# Designing a nanobody against a Pseudoalteromonas glutaredoxin family protein

The target is a glutaredoxin family protein from an unclassified Pseudoalteromonas, possibly a single domain of it: MSNLESSLRVELFYKEYCPFCKMVVKYINHQELNVELRETSLVSEYNEELVKEGGKKQVPCLKIIQAGNKTKWLYESMDIITYLKKHAAKLKLVE

The starting nanobody, numbered sequentially along its chain: EVQLVESGGGLVQAGGSLRLSCVASGITPPLEMMAWYRQPPGNERDWVATIFDVYTEYADSVKGRFTVSRDNAKNTLYLQMNSLEPEDTATYYCWDMENNIWGQGTLVTVSS

Co-folded model of the target and the binder:
Amino acid sequence: MSNLESSLRVELFYKEYCPFCKMVVKYINHQELNVELRETSLVSEYNEELVKEGGKKQVPCLKIIQAGNKTKWLYESMDIITYLKKHAAKLKLVE
Amino acid sequence: EVQLVESGGGLVQAGGSLRLSCVASGITPPLEMMAWYRQPPGNERDWVATIFDVYTEYADSVKGRFTVSRDNAKNTLYLQMNSLEPEDTATYYCWDMENNIWGQGTLVTVSS
């Protein structure tokens, strides 16, 4: 019937020892948001995807996957946090 | 109870300066992960500056004019605003990102 169940999925591309990556990860964990984490220094495939599909190797970067295969790439830690805060209801872990 | 109270807003002529304060009260940890936002009349709340540990970041529109700082002994976050422009007119809010607490805001009006 209704297909209003969230189709919003987000993946954070990050490096473990990047200070502003740590800030974004801390925010995600503290707010208990369902965000898949992609560490780019340990998995070359993630770094390749970030550069090729996102356009820059800069981290942190949020890959936003919306309905209809619409993908957006958000760079800059505070733009990412602003987005996560705005869409928190769709990203909260249910259960 | 933790509260954030902004102060220091007011009317200032273009080219002038103001320093905003955000005082945390109650039982709180140190102000480690804090941000300033502003809401211009009729617009959404926009990010201005962030301080995390020893690191700071600024929106492009305020880089070189605004400085965020922190005094842990006074549990206070500051925003120094120089070379103010009419476009800086807004209600300014501080945000404790870790505890997800906002202040009530302080109005800054920059006249031309």

Every structure and outcome here is a computer model's prediction about the interface, and none comes from an experiment.

Step 1. The starting nanobody is the first template, the design each change is made in and compared with. We change its phenylalanine 52 to leucine, in CDR2. The model cannot place the template reliably on the target, so Phe52 has no known partners. The variant comes out behind in the prediction and is dropped. Its placement is just as uncertain, leaving no contacts to explain the result.

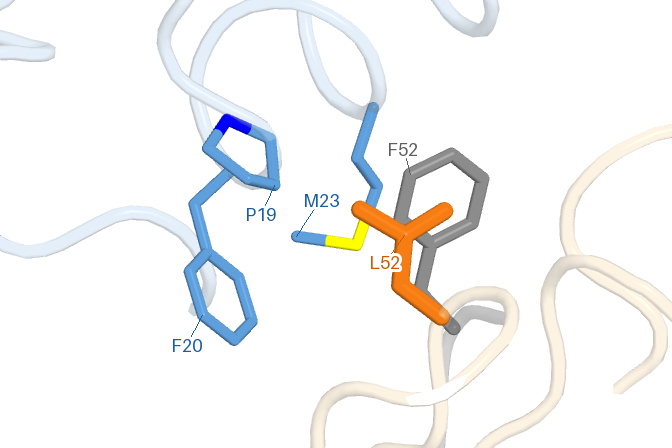
Phenylalanine 52 to leucine near target Pro19, Phe20 and Met23, with the old side chain in gray, the new one in orange and the target's residues in blue. The close-ups each come from a single predicted structure, whose polar contacts are dashed; the description keeps to bonds found in a majority of the models.

Step 2. In CDR1, we change methionine 33 to tryptophan. Met33 likewise has no dependable contacts yet. This change is predicted to diminish binding, so the template stays. A bulky, rigid ring may fit less easily than a flexible chain, but with neither design settled on the target, that is a guess.

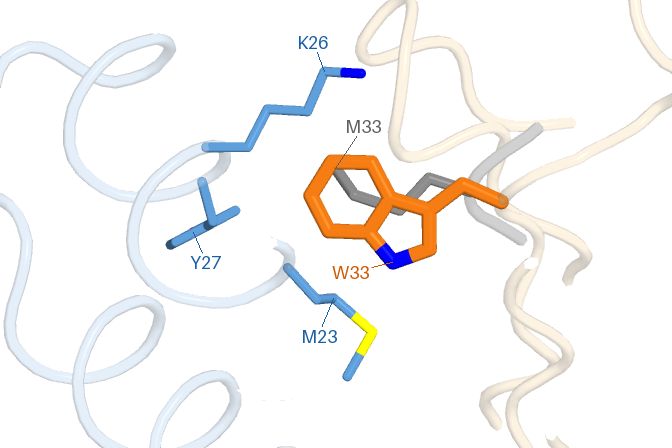
Methionine 33 to tryptophan, with target Met23, Lys26 and Tyr27.

Step 3. Returning to CDR2, we change phenylalanine 52 to isoleucine, still without knowing what the ring touches. The variant is inferior by the score and is set aside. It too has no settled position. Two aliphatic replacements have now lost to phenylalanine, a weak hint that the ring's size or flatness is useful.

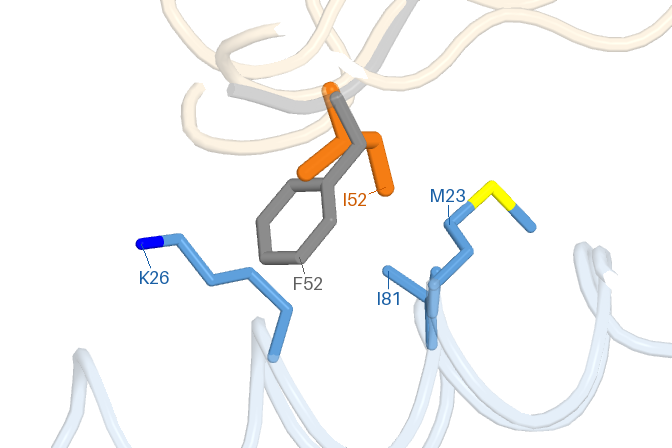
Phenylalanine 52 to isoleucine, with the old binder laid onto the new pose and target Met23, Lys26 and Ile81 drawn.

Step 4. In CDR3, we change glutamate 98 to tyrosine. No partners can be assigned to Glu98. By the model, the variant is more likely to bind, and it becomes the template. A definite binding mode now appears: Tyr98 lies against the target's helical Lys26 and His30, hydrogen-bonds to His30, and makes backbone hydrogen bonds with His30 and Gln31. These contacts may help settle the loop, although removing glutamate's charge could also contribute.

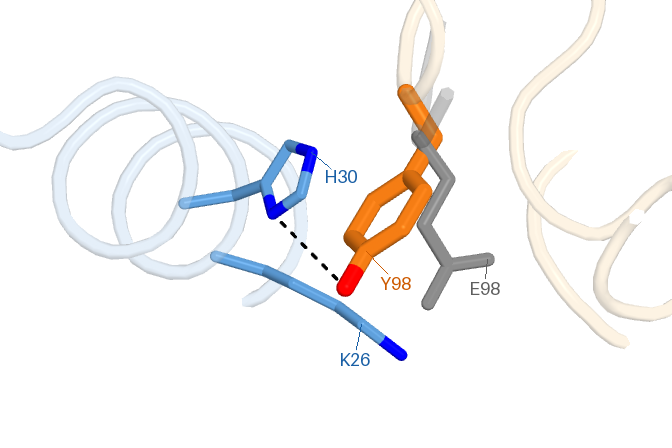
Glutamate 98 to tyrosine, with target Lys26 and His30.

Step 5. We change the new tyrosine 98 to threonine, replacing the residue that touches target Lys26, His30 and Gln31. The prediction puts the variant behind, and tyrosine stays. Thr98 keeps only a contact with His30, without the hydrogen bonds, and the binder's Met33 loses touch with target Tyr27. The short, branched side chain may seat the loop less well on this template.

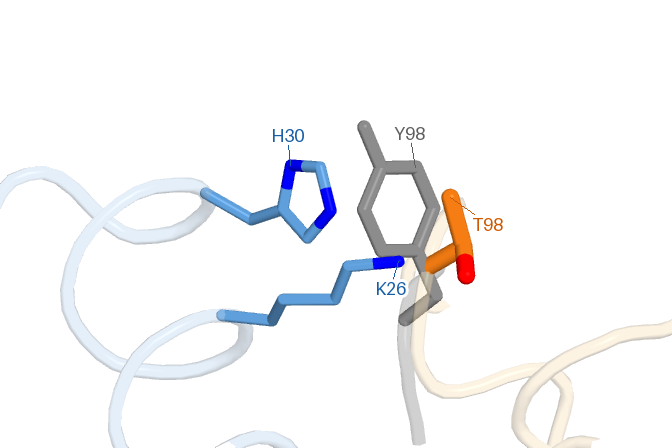
Tyrosine 98 to threonine, with target Lys26 and His30.

Step 6. Next we change methionine 33 to leucine. In the current template, Met33 nestles among target Met23, Lys26 and Tyr27. Binding is predicted to diminish, and the change is discarded. The model can no longer place the binder with confidence. Since leucine and tryptophan are both hydrophobic and both lose, methionine's slender, flexible shape is probably what suits this spot.

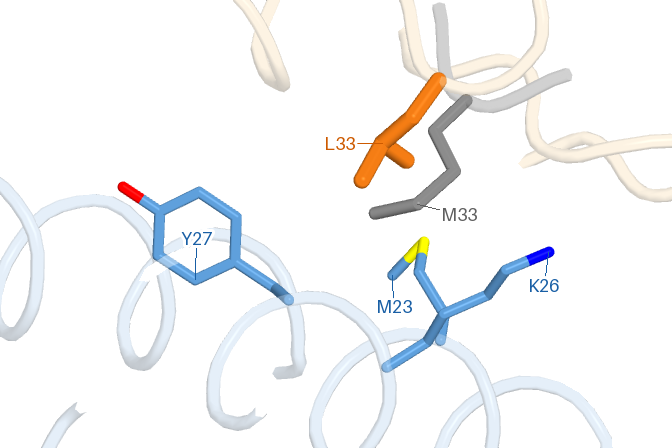
Methionine 33 to leucine, with target Met23, Lys26 and Tyr27.

Step 7. In CDR2, we change tyrosine 55 to alanine. Tyr55 rests against target Pro19 and Phe20. The two designs come out about level in the prediction, so the template is kept. Ala55 still touches both residues. Elsewhere, the binder's Thr50 reaches target Phe20 and its Phe52 reaches Lys26, while Tyr98 loses its backbone hydrogen bond to Gln31. A small nonpolar group seems sufficient here, perhaps because its neighbors adjust.

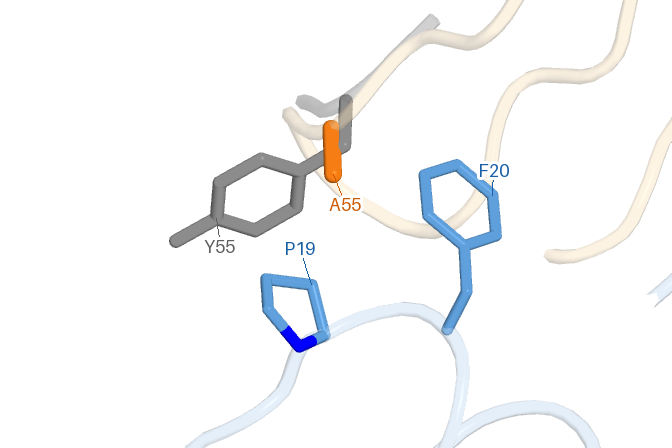
Tyrosine 55 to alanine, with target Pro19 and Phe20.

Step 8. At the same position, facing target Pro19 and Phe20, we change tyrosine 55 to aspartate. The model rates this variant far less likely to bind, and it is dropped. The binder no longer has a reliable placement. Alanine was tolerated, so losing the ring is unlikely to be the cause. More plausibly, a carboxylate gives up water against this nonpolar patch and finds no partner in return.

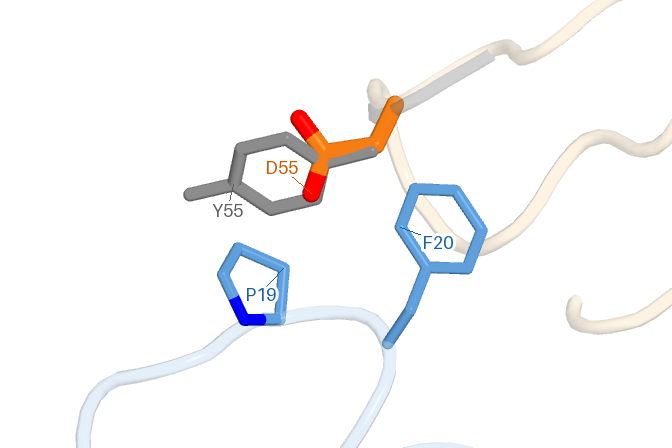
Tyrosine 55 to aspartate, with the variant laid onto the earlier design's pose and target Pro19 and Phe20 drawn.

Step 9. Also in CDR2, we change glutamate 57 to lysine. Glu57 touches target Phe20 and sits close to Glu76, a negatively charged residue in a target loop. The change is predicted to boost binding and is carried forward. Lys57 keeps the Phe20 contact and forms a salt bridge with Glu76. The likely benefit is that repulsion becomes attraction, while lysine's hydrocarbon stem can still lie against the aromatic ring.

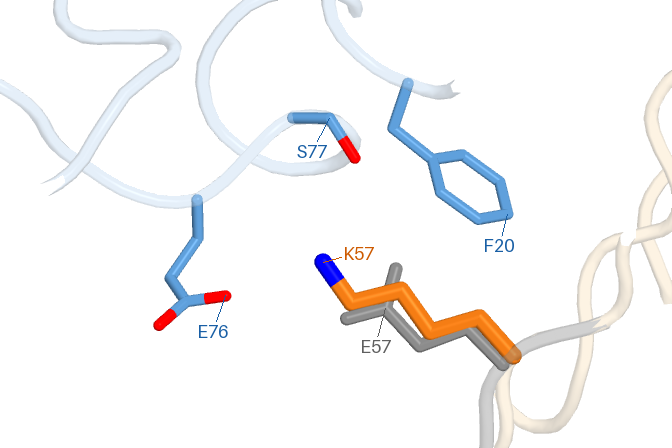
Glutamate 57 to lysine, with target Phe20, Glu76 and Ser77.

Step 10. In CDR3, we change asparagine 100 to aspartate. Asn100 leans against target Lys85. The score judges the variant superior, making it the new template. Asp100 forms a salt bridge with Lys85. The two side chains are nearly the same shape, so the gain probably comes from adding a complementary charge where the geometry already fits.

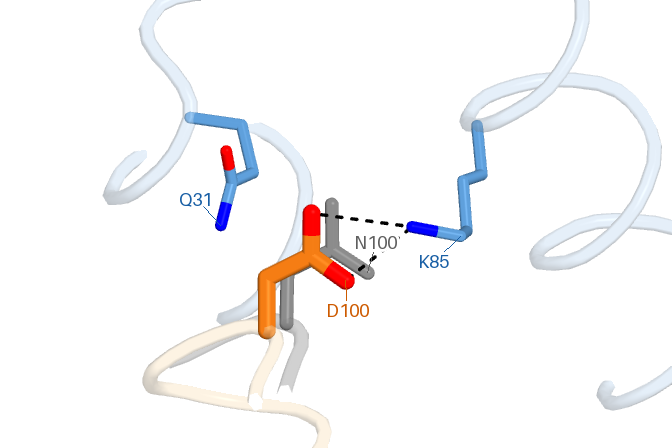
Asparagine 100 to aspartate, with target Gln31 and Lys85.

Step 11. We change tryptophan 95 to methionine, also in CDR3. Trp95 covers target Ile81 and Lys85. This variant is less likely to bind, by the model, so tryptophan remains. Met95 only grazes Lys85. The binder's Glu32 gains a contact with target Lys26, but its Tyr37 loses Met78 and its Tyr98 loses the backbone hydrogen bond to Gln31. The broad indole ring appears to fill a space that methionine cannot, and may steady the surrounding contacts.

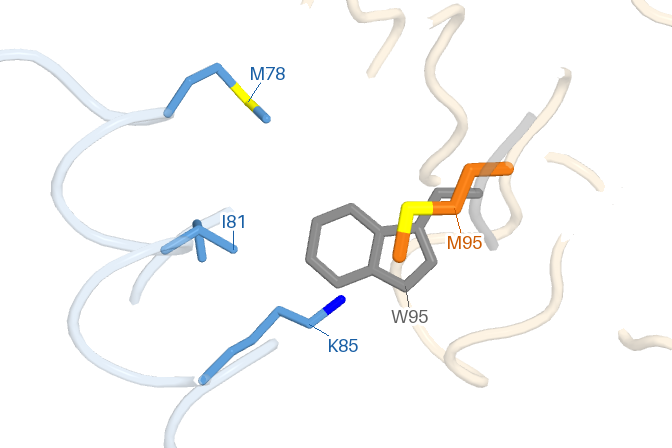
Tryptophan 95 to methionine, with target Met78, Ile81 and Lys85.

Step 12. We again change tyrosine 55 to alanine, now in a template carrying Lys57 and Asp100. Tyr55 still sits against target Pro19 and Phe20. Predicted binding is essentially unchanged, and tyrosine is retained. Ala55 keeps both contacts, the shifts of step 7 recur, and the binder's Asp100 fits more closely against target Lys85. The repeat supports the inference that this position does not need a ring.

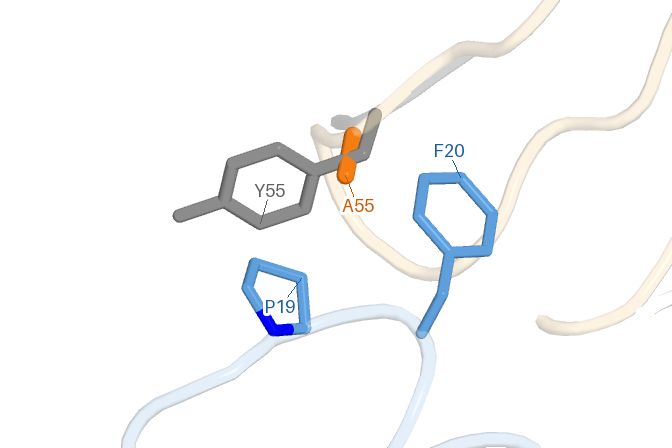
Tyrosine 55 to alanine in the updated template, with target Pro19 and Phe20.

Step 13. In CDR2, we change threonine 50 to alanine. Thr50 touches target Met23 and Met78. The variant comes out ahead in the prediction and takes over as the template. Ala50 touches only Met78, but the binder's framework engages further: Glu44 forms a salt bridge with target Lys86, and Trp47 meets Glu76. Framework Asp46 also approaches the like-charged target Asp79, a possible cost. Removing bulk and a hydroxyl from between two methionines may let the surfaces settle together.

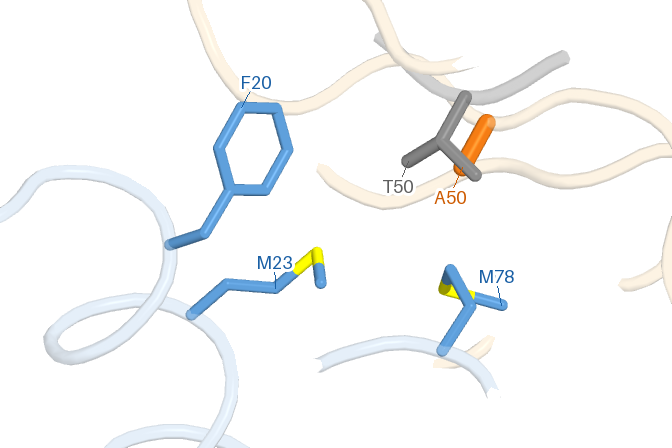
Threonine 50 to alanine, with target Phe20, Met23 and Met78.

Step 14. In CDR1, we change glutamate 32 to serine. Glu32 forms a salt bridge with target Lys26. By the score, the variant is neither superior nor inferior, and the template stands. Ser32 makes no lasting contact with the target. The lost bridge apparently contributes little, perhaps because water competes for both charges.

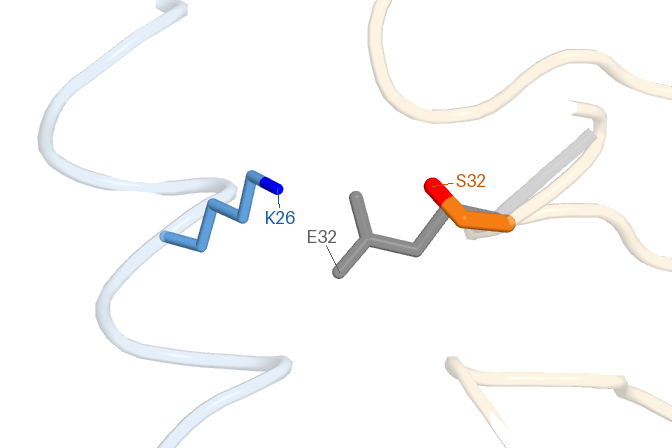
Glutamate 32 to serine, with target Lys26.

Step 15. We change tyrosine 98 to serine. Tyr98 still lies against target Lys26 and His30, with hydrogen bonds to His30 and Gln31. The model finds the variant about as likely to bind, so tyrosine stays. Ser98 just brushes His30 and Gln31, while the binder's Phe52 picks up Lys26. The contacts do not explain why serine is tolerated when threonine was not. The changes adopted since step 5 may have reduced the reliance on this position, or threonine's branch may have been the problem.

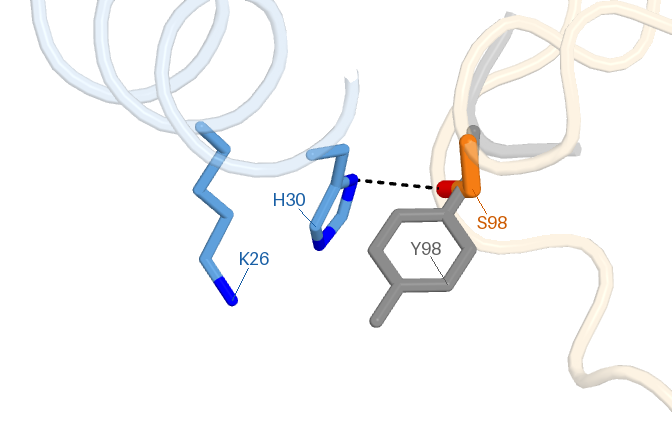
Tyrosine 98 to serine, with target Lys26 and His30.

Step 16. In CDR1, we change alanine 35 to glutamate. Ala35 makes only light contact with target Met78. The variant falls far behind in the prediction and is discarded. The model loses any dependable placement of the binder. A light contact need not mean spare room, and glutamate probably forces both bulk and an unpaired charge against a hydrophobic surface.

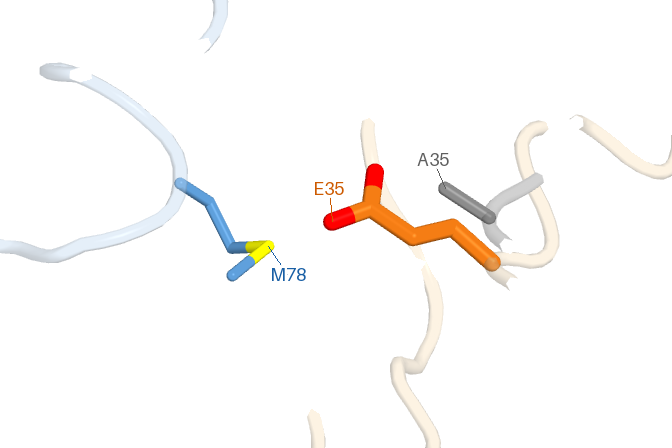
Alanine 35 to glutamate, with target Met78.

The best design overall is the template from step 13, which carries Ala50, Lys57, Tyr98 and Asp100. It is far superior to the start by the score, and its interface is predicted with confidence.

Its sequence is: EVQLVESGGGLVQAGGSLRLSCVASGITPPLEMMAWYRQPPGNERDWVAAIFDVYTKYADSVKGRFTVSRDNAKNTLYLQMNSLEPEDTATYYCWDMYNDIWGQGTLVTVSS

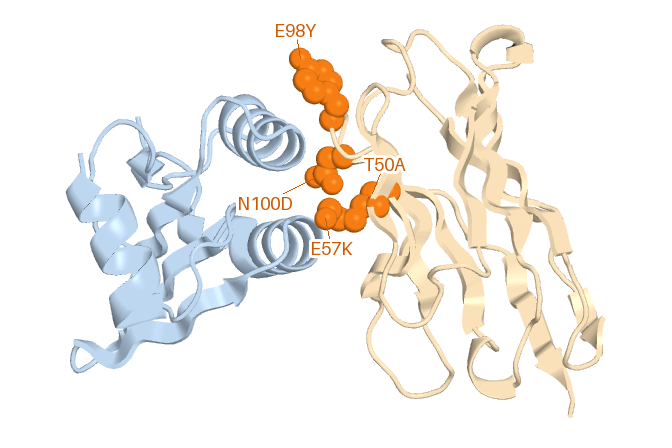
The final complex, with the target in pale blue, the binder in pale orange and the side chains that differ from the start as orange spheres.

Against this largely helical site, the predictions favor a well-fitted hydrophobic center. The binder's flexible Met33 suits target Met23, Lys26 and Tyr27, and its broad Trp95 spans Tyr27, Ile81 and Lys85. Phe52, which fared better than aliphatic replacements in the uncertain early models, meets target Pro19, Lys22 and Met23. Beside target Met78, small nonpolar alanines are preferred at binder positions 35 and 50. The binder's Tyr37, Trp47 and Met97 also touch Met78, though they were never varied.

Around that center, the predictions favor complementary charges: a positive residue at binder position 57 for target Glu76, and a negative one at 100 for Lys85. The bridge from binder Glu32 to target Lys26 seems optional. Position 55 accepts tyrosine or alanine. Tyrosine at 98 helps establish the binding mode, although serine does about as well in the final design. The predictions argue against acidic side chains facing target Pro19, Phe20, Glu76 or Met78, against leucine or tryptophan at binder position 33, and against trading Trp95 for the slimmer methionine.